The starting design was a 67-residue minibinder, modelled with its second and third helices lying against the glycine cleavage system H protein. All structures and binding effects described here were predicted by computation, and none was measured.

Target sequence: MSLPTDRKYTESHEWVQAEGDVFVVGITDNAQEQLGDLVFVGDVKVGATLKAGETAGVVESVKAASDIYAPVDGEIVAFNDELEANPSLINESAYTAWIFKIKPANAADLDKLLDAAGYQAVAG

Starting design: RFVPDESASPEQQMRDATDYYDYVKRNTGDEVRVTELKKLINKLFRYLLREYGSDELAEQALEFNRQ

Co-folded model of the target and the binder:
Amino acid sequence: MSLPTDRKYTESHEWVQAEGDVFVVGITDNAQEQLGDLVFVGDVKVGATLKAGETAGVVESVKAASDIYAPVDGEIVAFNDELEANPSLINESAYTAWIFKIKPANAADLDKLLDAAGYQAVAG
Amino acid sequence: RFVPDESASPEQQMRDATDYYDYVKRNTGDEVRVTELKKLINKLFRYLLREYGSDELAEQALEFNRQ
């Protein structure tokens, strides 16, 4: 319902929240509602170093597949493998059901991302 | 055993897989085995949905993931 104000967002519908020296990443309610009920979450390469905008993983519904993008330059350090058994957790609680964690190359890159108001203006 | 018969229709393969999952879930106390089996069945759904994309497969996947 309401868009959390305690985290940052991308134009591609990822949310990003700092947790120690890593960023926790998931997708927004806008994204999961557009996709519909999910049947697969995965293809996350733990250990890979990515540039912002590169594909970090995949979410799929019965009607659509979407890449999840790295929000910043960094190394993927964790995947929430609970989502392999229970992809619908994202539909139920998108802002709790994190997908991957990334260790940013530059922690200040978080400040370049959208706040909730900025994301709301882009997502509509 | 309980390996999907590749000569069966994709819908029959998924019915056999989900029946096997239900049997294992009812008859084992090994939650790790149940969880790992669910992951494998979701990977099978993903593969078959991409290859065949039928409405029945989509409904099966949604029902299975509603648990």

Helix 2 faced a largely acidic surface. Its Lys38, Lys39 and Asn42 met the target between Asp81 and Asn86, while its Arg46 and Arg50 converged on target Glu60. Helix 3 made mostly nonpolar contacts, with Ala58, Ala61, Leu62 and Asn65 spread over a patch that included the target's Val39, Val62 and Pro87. Each mutant was built from, and compared with, the best binder so far, called the template.

The first mutant combined p.Arg46Tyr and p.Asn65Leu. Arg46 had rested on target Phe40 and formed salt bridges with Asp43 and Glu60. Asn65 had touched target Pro87, with a backbone hydrogen bond to Ser88. The mutant scored far below the starting design and could not be placed reliably on the target. Tyrosine cannot supply a positive charge to the carboxylates, a plausible cause, although the leucine may have contributed.

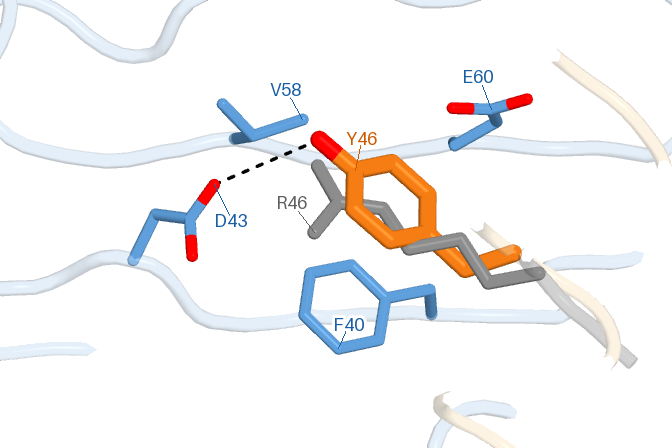
The p.Arg46Tyr change beside target Phe40, Asp43 and Glu60, with the old side chain in gray, the new one in orange and target residues in blue. The close-ups each come from a single predicted structure, whose polar contacts are dashed; a bond that most other predictions lack is treated as absent in the text.

Next, p.Arg46Leu was paired with p.Leu62Trp, replacing the same salt-bridging arginine and a helix 3 leucine that lay against target Asp37 and Val62. The pair was predicted to destabilize the complex severely, and no dependable binding arrangement emerged. Leucine at 46 would leave the target's acids without that partner, and tryptophan may have been too large for position 62.

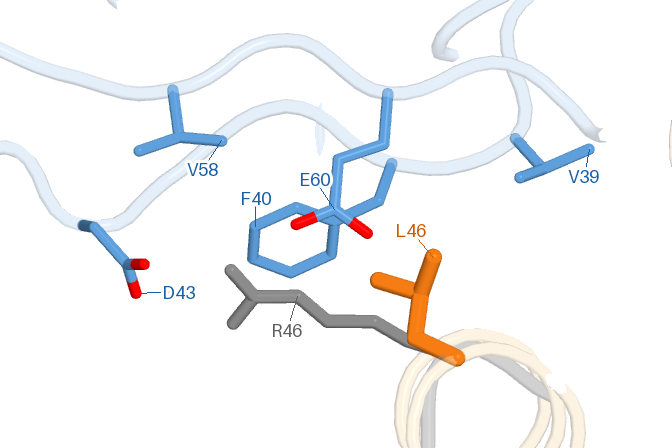
The p.Arg46Leu change, laid onto the template's pose near target Phe40, Asp43 and Glu60.

Another mutant carried p.Arg46Val and p.Ala61Trp. Arg46 had reached target Phe40, Asp43 and Glu60, and the small Ala61 had sat against target Val39. This design came out far behind in the prediction, with its placement uncertain. Valine is short, uncharged and a poor helix former, while a tryptophan in place of a methyl group could have pushed helix 3 away.

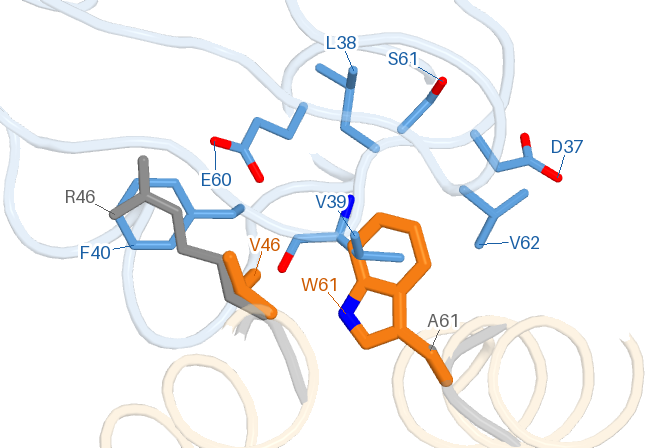
The p.Arg46Val and p.Ala61Trp changes, overlaid on the template's pose with target Val39, Phe40, Glu60 and Val62.

The changes p.Lys38Leu and p.Leu62Ala followed. Lys38 had leaned on target Ala85 and hydrogen-bonded to its backbone and to Asn86, while Leu62 had covered target Asp37 and Val62. In silico, the mutant underperformed by a wide margin. Its contacts could not be assigned, but a leucine side chain cannot donate hydrogen bonds and alanine buries little surface, so both helices probably lost some grip.

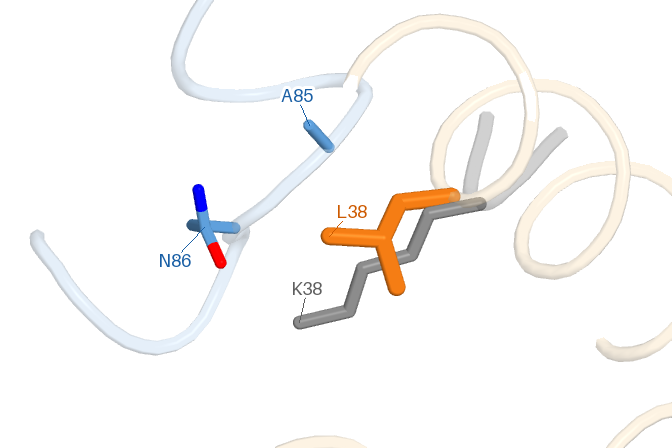
The p.Lys38Leu change next to target Ala85 and Asn86.

Within helix 2, p.Lys39Tyr was made together with p.Asn42Ser. Lys39 had stretched along target Asp81, Glu84 and Ala85, forming a salt bridge with Asp81, and Asn42 had hydrogen-bonded to the backbone of target Glu84 and Ala85. The combination was predicted to be highly damaging and gave no trustworthy model of the complex. Tyrosine removed a complementary charge, and serine was possibly too short to reach the target backbone.

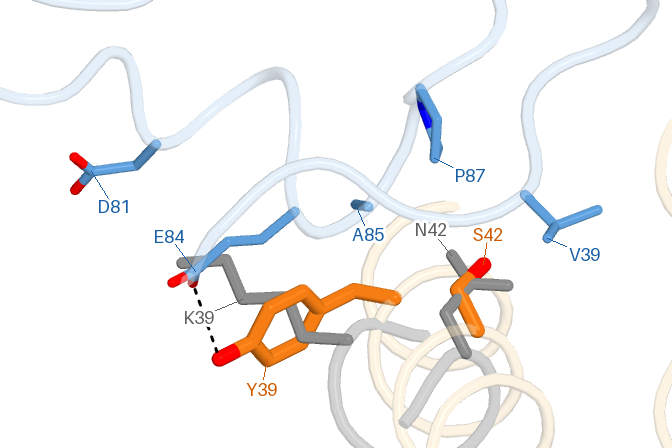
The p.Lys39Tyr and p.Asn42Ser changes opposite target Asp81, Glu84 and Ala85.

The next mutant joined p.Thr28Ser to p.Lys38Arg. Thr28 was a loop residue with no lasting target contact, whereas Lys38 had hydrogen-bonded to target Ala85 and Asn86. It scored above the starting design and became the template, carrying both changes forward. Arg38 kept the lysine's contacts, and Ser28 stayed out of the interface. The guanidinium group may offer better hydrogen-bond geometry, but the unchanged contacts did not explain the gain or show which change produced it.

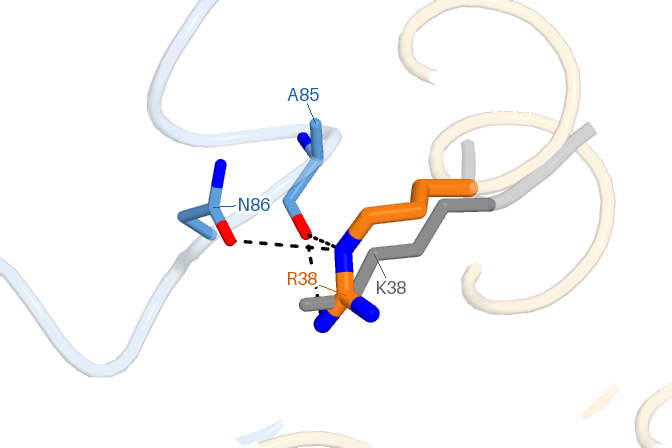
The p.Lys38Arg change beside target Ala85 and Asn86.

On this template, p.Arg38Trp and p.Asn65Tyr replaced the arginine bonded to target Ala85 and Asn86 and the asparagine beside target Pro87 and Ser88. A large destabilization of the complex was predicted, and the binder's position was left unresolved. The rigid aromatic rings may have fitted poorly, and tryptophan was unlikely to reproduce the hydrogen bonds of a long, flexible arginine.

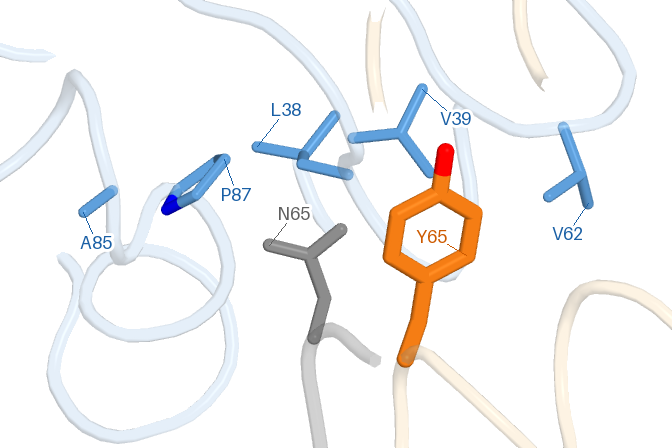
The p.Asn65Tyr change among target Leu38, Val39, Val62 and Pro87.

Then came p.Thr35Glu with p.Arg38Phe. Thr35 had only grazed target Ala85, which Arg38 engaged along with Asn86 from one helical turn further on. The mutant fell far behind the template in the prediction and had no convincing binding mode. The phenylalanine side chain has no hydrogen-bond donor, and the added glutamate may have been repelled by the acidic surface nearby.

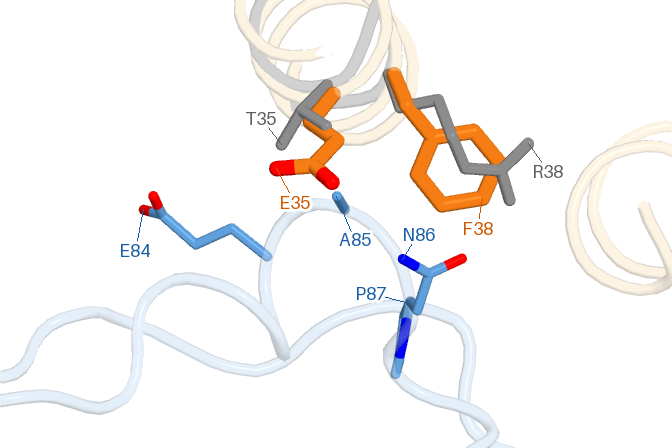
The p.Thr35Glu and p.Arg38Phe changes, superimposed on the template's pose by target Glu84, Ala85 and Asn86.

In the following mutant, p.Arg1Gly altered the N-terminal residue, which had no regular target partner, and p.Arg38Lys restored the original residue facing target Ala85 and Asn86. The changes were predicted to be tolerated, scoring about level with the template, which was retained. Lys38 made the same contacts as the arginine, although the backbone hydrogen bond between binder Asn65 and target Ser88 disappeared. Either long, basic side chain therefore seemed to suit position 38.

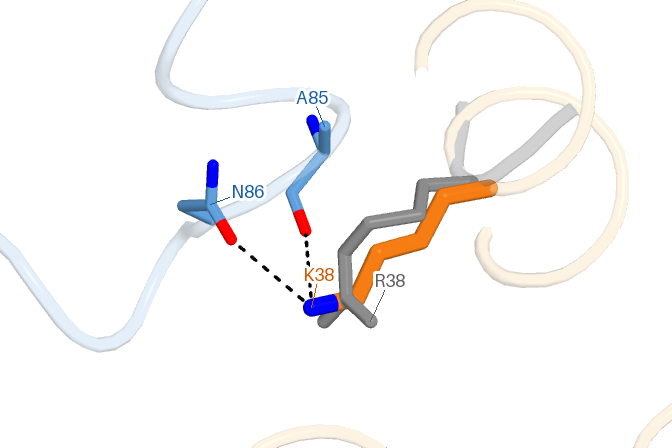
The p.Arg38Lys change with target Ala85 and Asn86.

The pairing of p.Arg46Val and p.Asn65Ile replaced the arginine that bridged target Asp43 and Glu60 and the asparagine that touched target Pro87. It underperformed badly in silico, and its interface could not be modelled with confidence. Lost charge pairing was again a likely factor, and the beta-branched side chains may also have strained their helices.

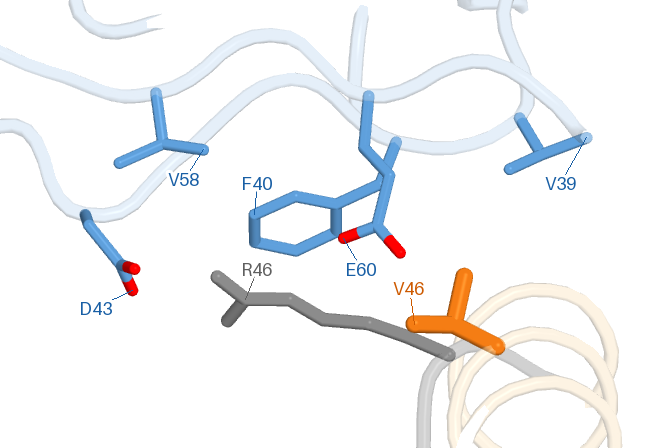
The p.Arg46Val change facing target Phe40, Asp43 and Glu60.

With p.Arg38Met and p.Arg50Asn, both ends of the helix 2 contact strip were altered. Arg38 had hydrogen-bonded to target Ala85 and Asn86, and Arg50 had formed a salt bridge with target Glu60. The result scored far below the template, without a well-defined bound position. Methionine is long and flexible but lacks a polar tip, and asparagine is short and neutral, suggesting that the charged groups mattered at one site or both.

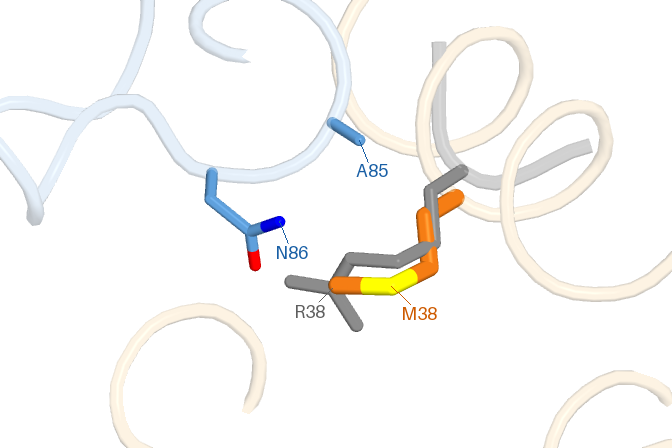
The p.Arg38Met change near target Ala85 and Asn86.

A further mutant introduced p.Arg46Tyr and p.Arg50Tyr. Both arginines had paired with target Glu60, and Arg46 also with target Asp43. The prediction was one of severe damage, with no reliable docking. Tyrosine can stack on aromatic rings such as target Phe40 and can hydrogen-bond to carboxylates, but that apparently could not substitute for the salt bridges.

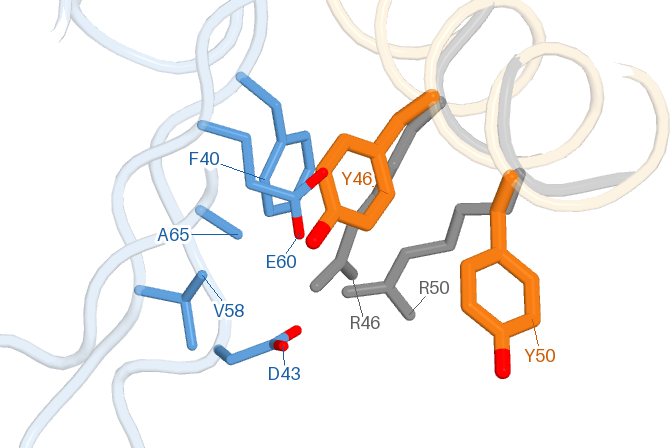
The p.Arg46Tyr and p.Arg50Tyr changes, placed on the template's pose with target Phe40, Asp43, Val58 and Glu60.

The changes p.Lys43Thr and p.Arg66Glu were tested next. In the template, Lys43 on helix 2 had formed a salt bridge with target Glu84, and Arg66 on helix 3 had just brushed target Asp37. This mutant came out far behind in the prediction. Neither new residue held a consistent target contact. The lost salt bridge and a charge reversal near an aspartate could each have weakened the expected attraction to this acidic site.

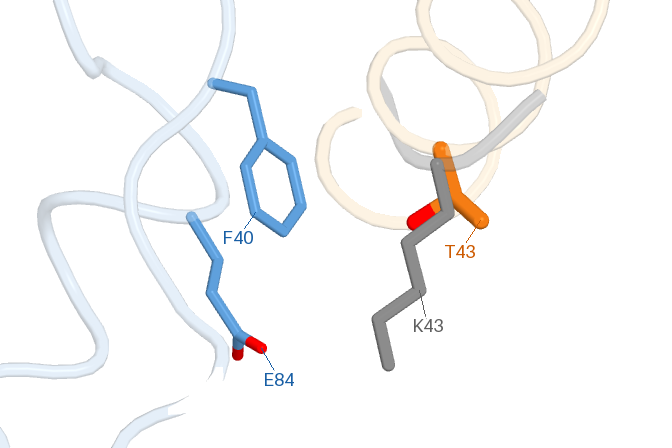
The p.Lys43Thr change alongside target Phe40 and Glu84.

Another design combined p.Glu6Lys with p.Asn65Gln. Glu6 lay in a loop with no persistent target contact, and Asn65 had met target Pro87 and Ser88. The pair was predicted to stabilize the complex, and both changes entered the template. Gln65 lay against target Val39 as well as Pro87, without the hydrogen bond to Ser88. Its extra methylene may have improved its reach into this nonpolar patch, while Lys6 may have added long-range attraction. The two contributions were not separated.

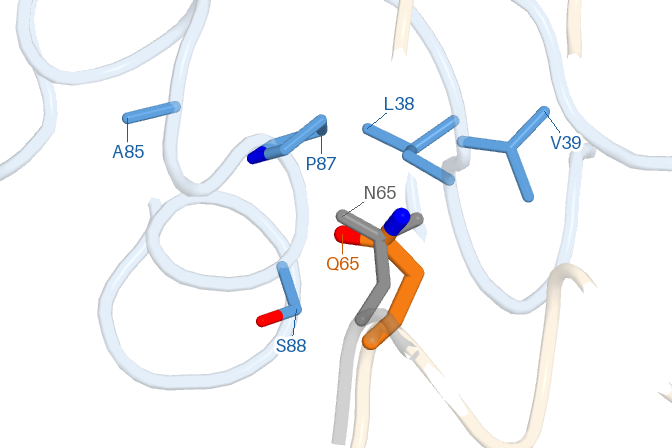
The p.Asn65Gln change amid target Val39, Pro87 and Ser88.

That template received p.Arg1Ser at the N-terminus and p.Leu40Gly in helix 2, where neither original residue had engaged the target steadily. The mutant outperformed it in silico and took its place, with both changes kept. Ser1 and Gly40 made no sustained target contacts either, so the interface offered no explanation. Glycine usually weakens helices, which makes this result a poor basis for a general rule.

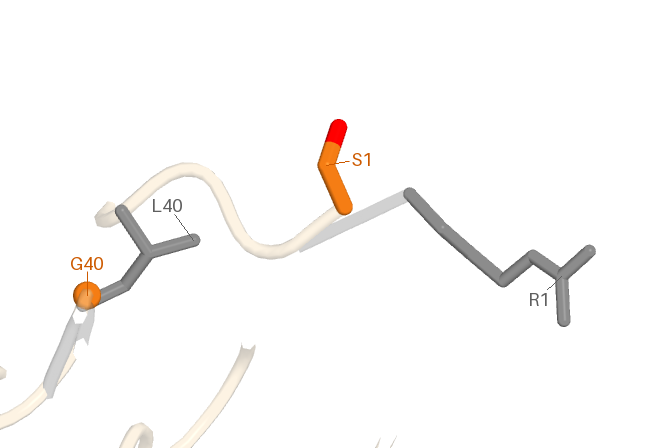
The p.Arg1Ser and p.Leu40Gly changes, with the old binder laid onto the new pose and no target residue near enough to be drawn.

The changes p.Arg38Glu and p.Arg46Tyr then replaced the arginine at target Ala85 and Asn86 and the one at target Phe40, Asp43 and Glu60. They were predicted to destabilize the complex greatly, leaving no credible bound arrangement. Glutamate cannot donate a hydrogen bond to a backbone carbonyl, and reversing one positive charge while removing another probably spoiled the match to the acidic surface.

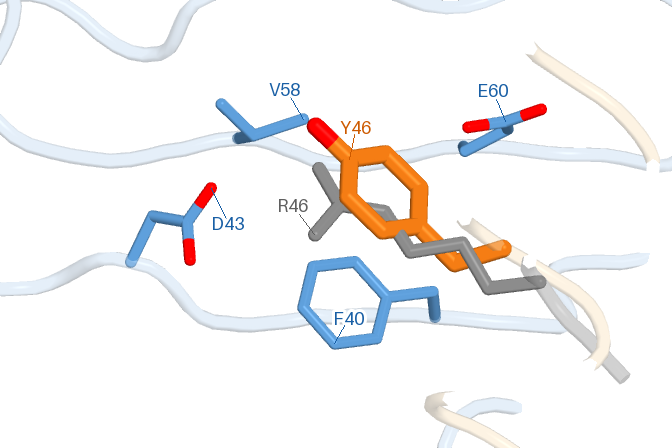
The p.Arg46Tyr change shown with target Phe40, Asp43, Val58 and Glu60.

The best design overall was the template carrying p.Arg1Ser, p.Glu6Lys, p.Thr28Ser, p.Lys38Arg, p.Leu40Gly and p.Asn65Gln. It scored far above the starting design, and its interface was predicted with confidence.

Final design: SFVPDKSASPEQQMRDATDYYDYVKRNSGDEVRVTELRKGINKLFRYLLREYGSDELAEQALEFQRQ

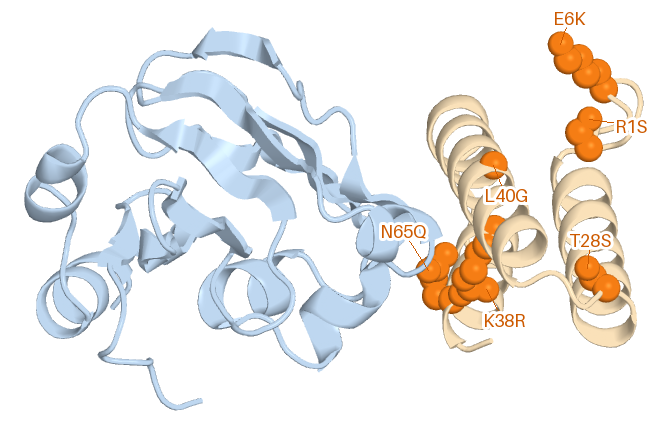
The whole final complex, with the target in pale blue, the binder in pale orange and side chains that differ from the start as orange spheres.

For this target, the predictions favored a basic, hydrogen-bonding face on helix 2. That meant arginine or lysine at 38 for target Ala85 and Asn86, Lys39 and Lys43 for target Asp81 and Glu84, and Asn42 for the target backbone at Glu84 and Ala85. Arg46 supplied both length and charge, lying on target Phe40 while pairing with Asp43 and Glu60, and Arg50 joined it at Glu60. On helix 3, the favored design kept small to medium nonpolar residues, Ala58 and Leu62, against target Val62, and placed Gln65 against target Val39 and Pro87.

The predictions disfavored every mutant that put a neutral or acidic residue in place of a basic one on the contact face of helix 2. Tryptophan at 61 or 62, alanine at 62, serine at 42, hydrophobic or aromatic residues at 65, and glutamate at 35 or 66 also appeared in mutants that scored poorly. Each came with the loss of such a basic residue, however, so the case against them was weaker. The most consistent preference was to keep long, positively charged side chains along helix 2.